Designing a minibinder against a DUF302 protein

The surface covered here belongs to a DUF302 domain-containing protein from Thiohalobacter. It is a stretch of beta sheet flanked by helices, with greasy side chains set among charged ones. An 84-residue binder lays a strand along the sheet's edge and rests two helices nearby. All structures and binding effects here are computed estimates, which only experiments could confirm.

Target sequence: MDDDITSVKDSFVSALEGRNYTIVNILDVQRALENRGIEAEPIVLVEFINLSKAYLVTTSDKRFELFAPLRAAIFGEQDGVRLLILRPKFIGDTLGQEHLSDPARAVLKEFDRDLRDVAETVRNGGF

Starting binder: DDDDDDDPVYNLYKDKSGNISWVNVKPNDKSWKFVLLLLLLHDIIKADDDDDDDDEETIELLKKIVKKIKKFKKKMKEEEEEQQ

The predicted pose of the binder on its target:
Amino acid sequence: MDDDITSVKDSFVSALEGRNYTIVNILDVQRALENRGIEAEPIVLVEFINLSKAYLVTTSDKRFELFAPLRAAIFGEQDGVRLLILRPKFIGDTLGQEHLSDPARAVLKEFDRDLRDVAETVRNGGF
Amino acid sequence: DDDDDDDPVYNLYKDKSGNISWVNVKPNDKSWKFVLLLLLLHDIIKADDDDDDDDEETIELLKKIVKKIKKFKKKMKEEEEEQQ
Repeated sequence: MDDDITSVKDSFVSALEGRNYTIVNILDVQRALENRGIEAEPIVLVEFINLSKAYLVTTSDKRFELFAPLRAAIFGEQDGVRLLILRPKFIGDTLGQEHLSDPARAVLKEFDRDLRDVAETVRNGGF
Repeated sequence: DDDDDDDPVYNLYKDKSGNISWVNVKPNDKSWKFVLLLLLLHDIIKADDDDDDDDEETIELLKKIVKKIKKFKKKMKEEEEEQQ
């Protein structure tokens, strides 16, 4: 795993854990593909969730399982590193906000705000 | 406010100097498809681990996904260059 990718991953994970998110898995996508004989560029997938509230969304719409746990991708690009975080707001929009219960919508909005704050923490280099 | 935009991802870039910045996600940006492709890749890898048979169809599917991922990375680079 690239040292710059590891640095971003560690900052992201630390910021998530500081906000009561659990890391479900960290997949080294490049290694997994190369173990199968497929040449790949370095990509890391981070899976995370706040279990105490995630069930409210699944209870409202079981299709949320397609997007659970929450995920971000970290990968090399030119001489730098990209962090892409799939937004819970986008997930809610994709499911159709009008089909979600009020508690489920509130949870997705809370998750989305949390991830914005996580990204800002990573950007500032602070914990 | 900023939370009401239609961007599908939060997008950060750490440059060579170690500076991290927000990247503006433009209309028609396909970065969300990139993340969804990674979700699909993860699901295929997870299913393949449950079956120790790395069949040829699974390998070919993984190769197609990797090719699409490379395409998306190229498109994201092109959009950033157009911003500048």

Each trial changes the binder and is compared with the current lead, initially the starting design.

1. Q: What does D4W/W22F do? Binder D4, in the opening loop, has no steady partner, while W22, on the second strand, packs against target A119 and R123 and hydrogen-bonds to E120. A: The pair is predicted to be neutral, and the lead stays. W4 makes a backbone hydrogen bond to target R87. F22 keeps the packing without the bond to E120, suggesting that bond is dispensable.

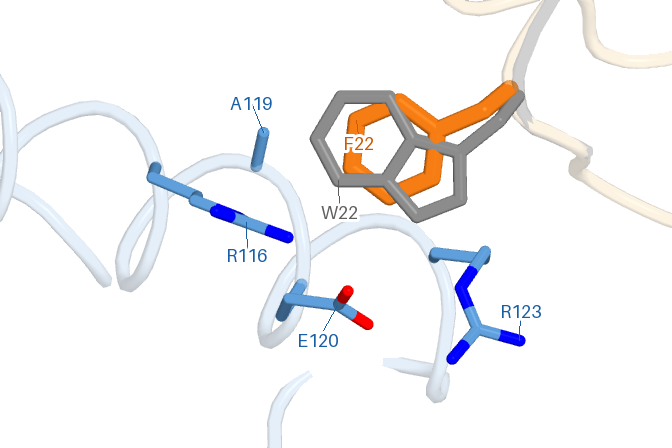
W22F beside target A119, E120 and R123, with the old side chain gray, the new one orange and target residues blue. Dashes in these pictures mark polar contacts in a single prediction; a bond that most other predictions lack is treated as absent in the text.

2. Q: How does Y10F/W22I fare? Binder Y10, on the first strand, lies against target I85, R87, D112, L115 and R116, hydrogen-bonding to R87 and D112. W22 rests on target A119 and R123. A: It ranks about level and is not kept. F10 loses the side-chain hydrogen bonds but retains the packing, and I22 still covers its patch. Both sites seem to rely mainly on nonpolar contact.

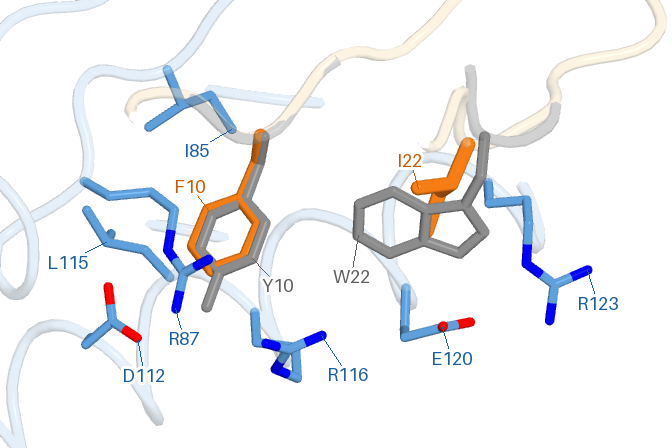
Y10F and W22I with target I85, R87, D112, L115 and R123.

3. Q: And K16M/L41M? Binder K16, in a loop, touches target D79, and L41, on the first helix, meets target V29 and L33. A: The modelled interface is essentially unchanged, as is the lead. Each methionine keeps the old partners, plausibly because its flexible chain can stand in for leucine or for lysine's hydrocarbon stem.

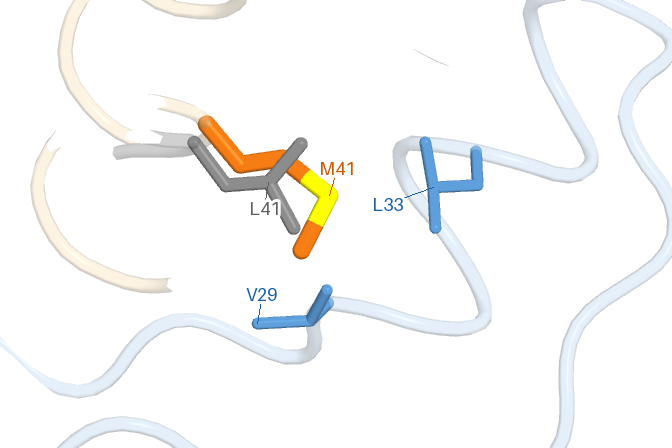
L41M next to target V29 and L33.

4. Q: What comes of K14P/L39W? Binder K14 touches target V8 and pairs its backbone with V81, while L39, on the first helix, leans on target R71. A: This design ranks lower and is dropped. W39 adds contacts with target F67 and L86, but P14 loses the pairing. Proline has no backbone NH and fits strands poorly, making it a likely culprit, though the changes are not separated.

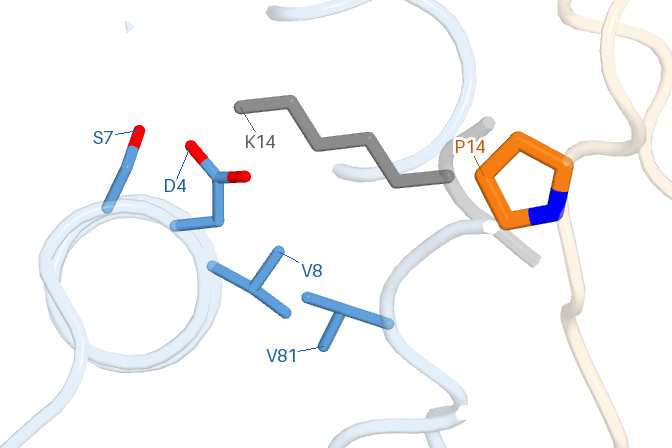
K14P near target V8 and V81.

5. Q: What about Y10Q/L62K? Binder Y10 sits between target I85 and the helix carrying L115, and L62, on the second helix, contacts target L33 and I38. A: The modelled interface deteriorates sharply, and the pair is discarded. No reliable pose emerges, so new contacts cannot be read. Putting polar side chains at two greasy contacts could explain it, with either or both responsible.

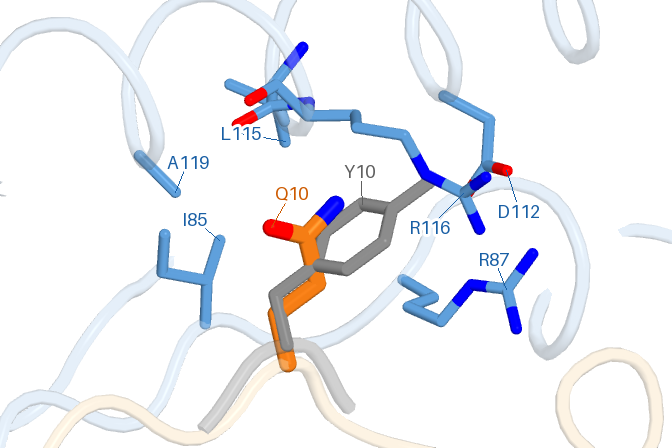
Y10Q with target I85, R87, D112 and L115.

6. Q: Where does Y13L/F34L land? Binder Y13 packs against target G80, V81 and R82 and hydrogen-bonds to the E77 and G80 backbones. F34, on the first helix, covers target F75 and L84. A: It ranks higher and becomes the current lead. L13 keeps only target G80 and L34 only F75, while binder L39 gains target L45. Smaller side chains may let the binder settle differently, but the contacts offer no clear explanation.

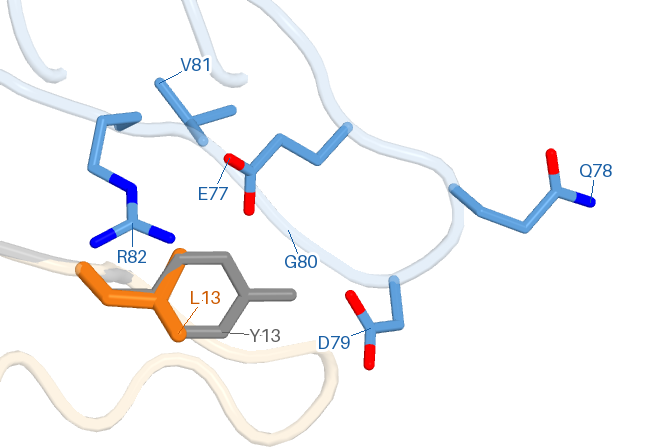
Y13L beside target E77, G80, V81 and R82.

7. Q: What happens with K14Y/V66I? In the new lead, binder K14 forms a salt bridge with target D4 alongside its V8 and V81 contacts. V66, on the second helix, touches target L33. A: The pair is predicted to be deleterious and is set aside. I66 keeps its partner. Y14 reaches target L83 and V122 but gives up the salt bridge, and binder L12 loses V122. The ring may be competing with its neighbor.

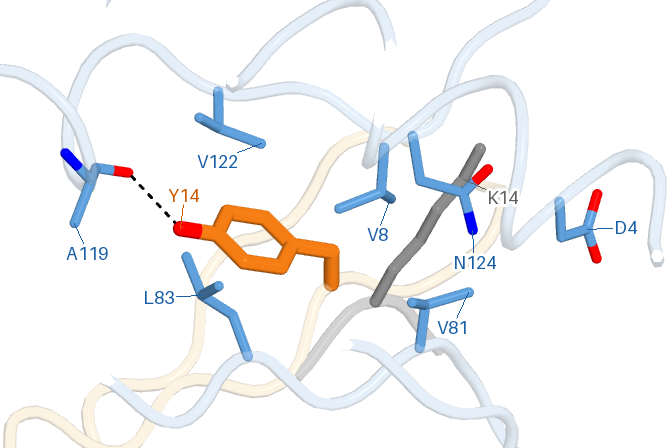
K14Y among target D4, V8, V81, L83 and V122.

8. Q: How does Y10L/I59G compare? Binder Y10 spans target I85, R87, D112, L115 and R116, and I59, on the second helix, rests against target R36. A: It ranks below the lead, which stays. L10 holds its backbone pairing but loses target D112, and G59 only grazes I38. Thinner packing may be the cost, along with glycine's tendency to loosen a helix.

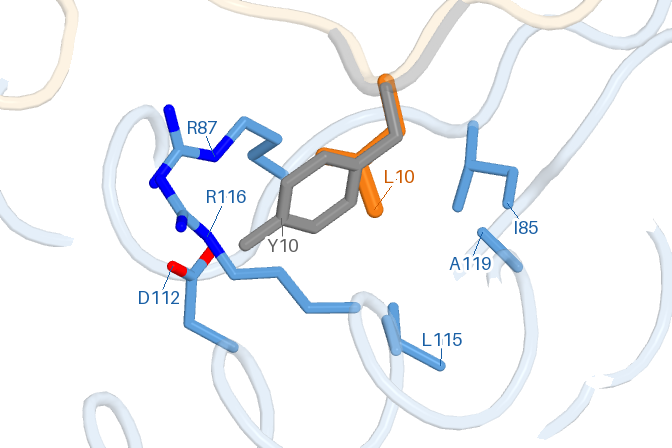
Y10L with target I85, R87, D112, L115 and R116.

9. Q: What follows from D49Y/E80D? Binder D49, on the first helix, just brushes target R36, while E80, on the second, forms a salt bridge with target R82. A: The modelled interface deteriorates, so neither change is kept. Y49 finds no steady partner. D80 keeps the bridge but sits near target E77, where repulsion between like charges may count against it.

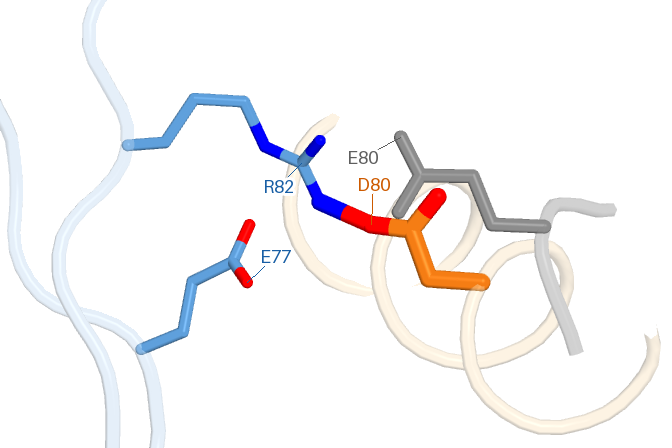
E80D near target E77 and R82, with the old binder laid onto the new pose.

10. Q: What is the effect of D2S/Y10F/L39F? Binder D2, in the opening loop, has a salt bridge to target R113, Y10 hydrogen-bonds to R87 and D112, and L39 touches L45 and R71. A: The trio is predicted to be beneficial and takes over as the current lead. S2 loses the bridge, F10 keeps the tyrosine's packing, and F39 adds target E47 and A72. That broader contact may help, but no change is tested alone.

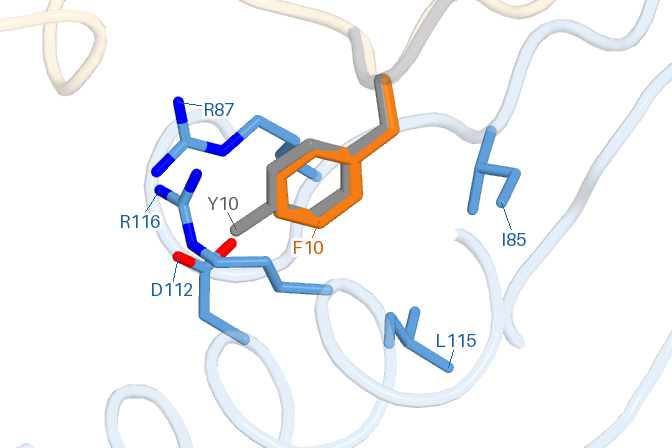
Y10F against target I85, R87, D112, L115 and R116.

11. Q: How does K14L/W22E/L62I turn out? Binder K14 makes polar contacts with target D4 and S7, W22 lies on target A119 and R123, and L62 meets I38. A: It ranks far lower and is dropped. I62 retains its partner, but L14 loses both polar contacts, E22 hardly reaches target R123, and binder L12 loses L83 and V122. Since phenylalanine and isoleucine were tolerated at 22, lost nonpolar cover probably contributes.

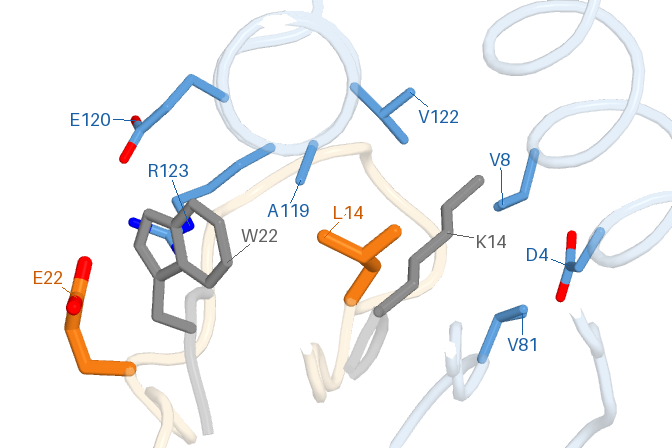
K14L and W22E with target D4, V8, A119 and R123.

12. Q: What does D48A/K73M bring? Binder D48, on the first helix, forms a salt bridge with target R36. K73, on the second, forms one with target E41 and also touches F75. A: The predicted effect is neutral, leaving the lead in place. Both bridges disappear, while M73 stays on target F75. These charge pairs seem to add little, perhaps because water competes for them.

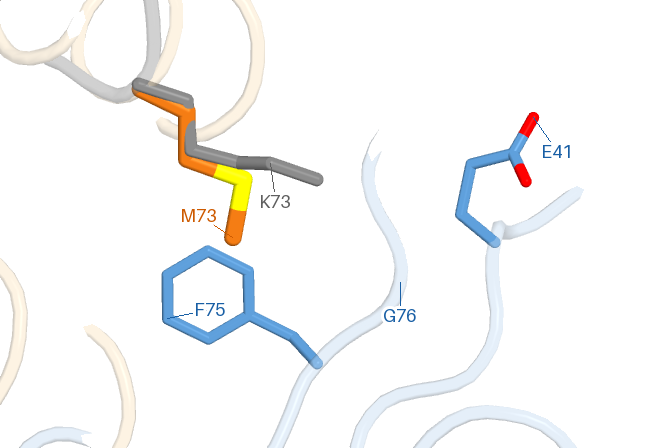
K73M near target E41 and F75.

13. Q: And I20W/V35L? Binder I20, in the loop before the second strand, contacts target V122 and R123, while V35, on the first helix, touches L84. A: The design ranks lower and goes no further. W20 adds target V8 and L35 adds A73 and L86, yet binder L12 loses L83 and V122. Crowding is possible, and extra contacts evidently guarantee nothing.

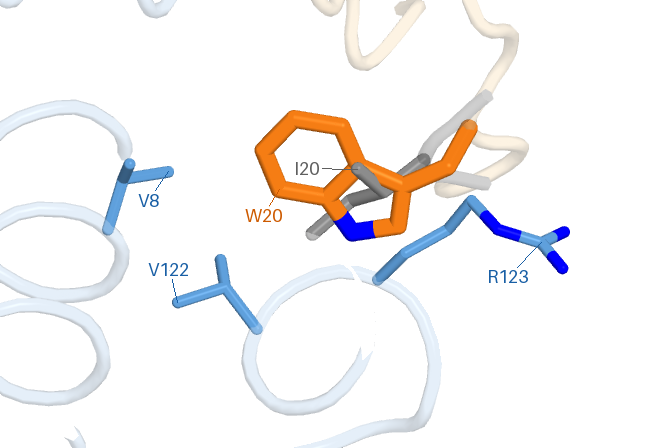
I20W among target V8, V122 and R123.

14. Q: What results from V9M/F39P/M76V? Binder V9, on the first strand, touches target I85 and L86, F39 covers L45, E47, R71 and A72, and M76, on the second helix, meets R82. A: The modelled interface deteriorates, and the lead stands. M9 adds target L84, P39 keeps only L45 and R71, and V76 has no lasting contact. Proline may distort the first helix, and the shorter valine may fall short of the target.

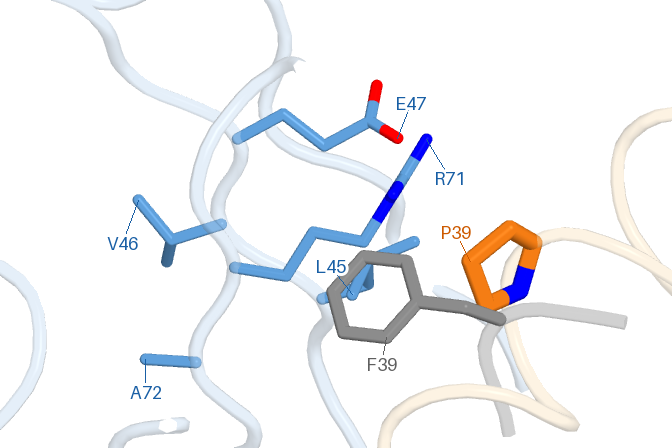
F39P with target L45, E47, R71 and A72.

15. Q: How does D7E/L41I/K77R do? Binder D7, in the opening loop, makes a backbone hydrogen bond to target R87. L41 touches target L33, and K77, on the second helix, forms salt bridges with target E77 and D79. A: It ranks alongside the lead and is not adopted. Those contacts all survive, and I41 adds target V29. Each change preserves charge or greasiness, which probably explains the tie.

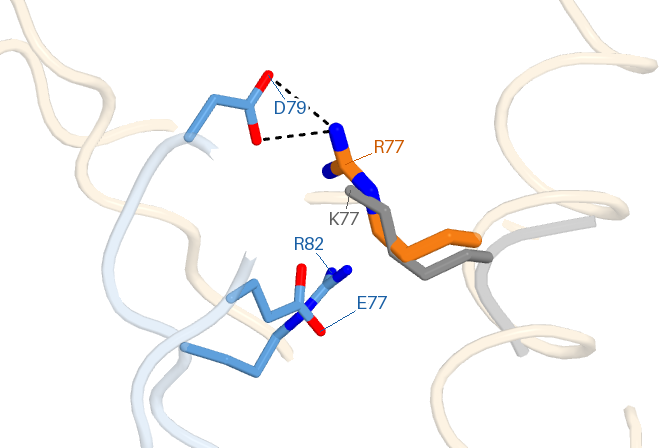
K77R beside target E77, D79 and R82.

16. Q: What about F39R/L41H/M76K? These nonpolar binder residues rest on the target around R71, L33 and R82, respectively. A: The set is predicted to be strongly deleterious and is discarded. R39 puts positive charge beside target R71, H41 brings a polar ring against V29 and L33, and K76 has no steady partner. Repulsion and poorly matched polarity could both contribute.

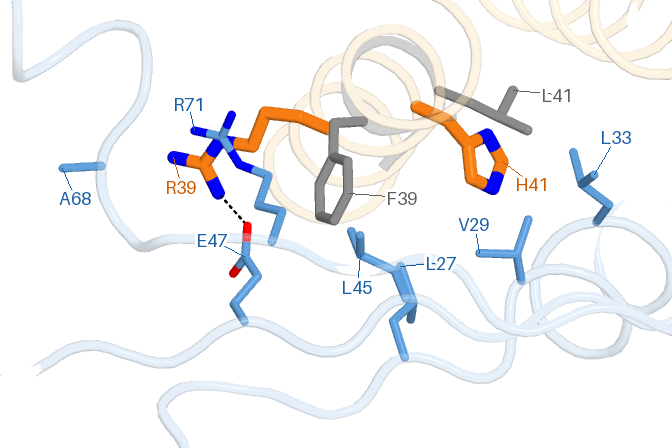
F39R and L41H with target V29, L33, L45, E47 and R71.

17. Q: Where does I20K/F39G land? Binder I20 packs against target V122 and R123, and F39 against L45, E47, R71 and A72. A: The modelled interface improves, making this the current lead. K20 has no steady contact, and G39 only skims target L45 and R71, while binder K16 gains a backbone pairing with target D79. That extension of the sheet may help, but the contacts leave the gain largely unexplained. Binder L12 again loses target L83 and V122, so that loss alone cannot account for earlier setbacks.

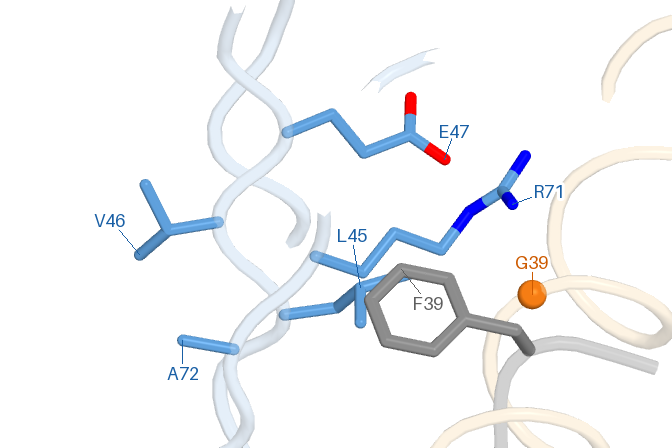
F39G near target L45, E47, R71 and A72.

18. Q: What does K16N/K63R do? Binder K16 pairs its backbone with target D79 and touches G80, while K63, on the second helix, lies against I38. A: The pair is predicted to be neutral and is not kept. N16 preserves the pairing and adds a hydrogen bond to target D4, and R63 stays on I38. The backbone may matter more than the side chain at 16.

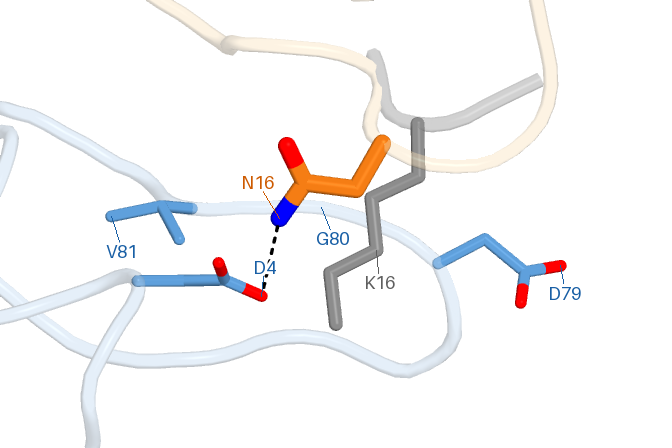
K16N with target D4, D79 and G80.

The best design comes from trial 17 and carries D2S/Y10F/Y13L/I20K/F34L/L39G. It ranks far higher than the start, with a confidently predicted interface.

Final binder: DSDDDDDPVFNLLKDKSGNKSWVNVKPNDKSWKLVLLLGLLHDIIKADDDDDDDDEETIELLKKIVKKIKKFKKKMKEEEEEQQ

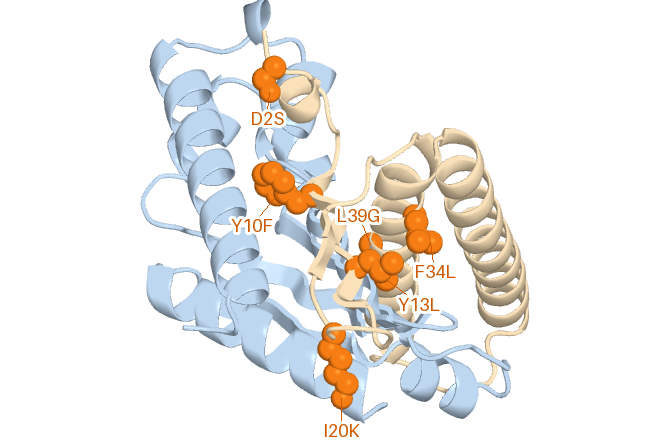
The final complex, with the target pale blue, the binder pale orange and side chains that differ from the start as orange spheres.

So what does this target want? The predictions favor strand pairing, with the backbones of binder positions 8, 10, 12, 14 and 16 bonded to target R87, I85, L83, V81 and D79. They favor an aromatic ring at binder 10, against target I85 and L115, and a nonpolar side chain at 22, near target R123. Every design that replaces binder K14 ranks lower, though always with other changes present.

Along the binder's helices, the models favor nonpolar residues at 41, 59, 62 and 76, facing target L33, I38 and F75, with leucine and methionine the safest choices at 62 and 76. Binder H42 meets target E47 and binder E80 meets target R82 in the final model, whereas the salt bridges from 48 and 73 look optional. Bulk is not essential everywhere: leucines at 13 and 34 and glycine at 39 all appear in the best design.

The predictions argue against proline in the paired strand or first helix, polar side chains on the greasy contacts at 10, 22, 41 and 62, and like charges near target R71 or E77. Because the changes came in groups, each of these preferences remains an inference.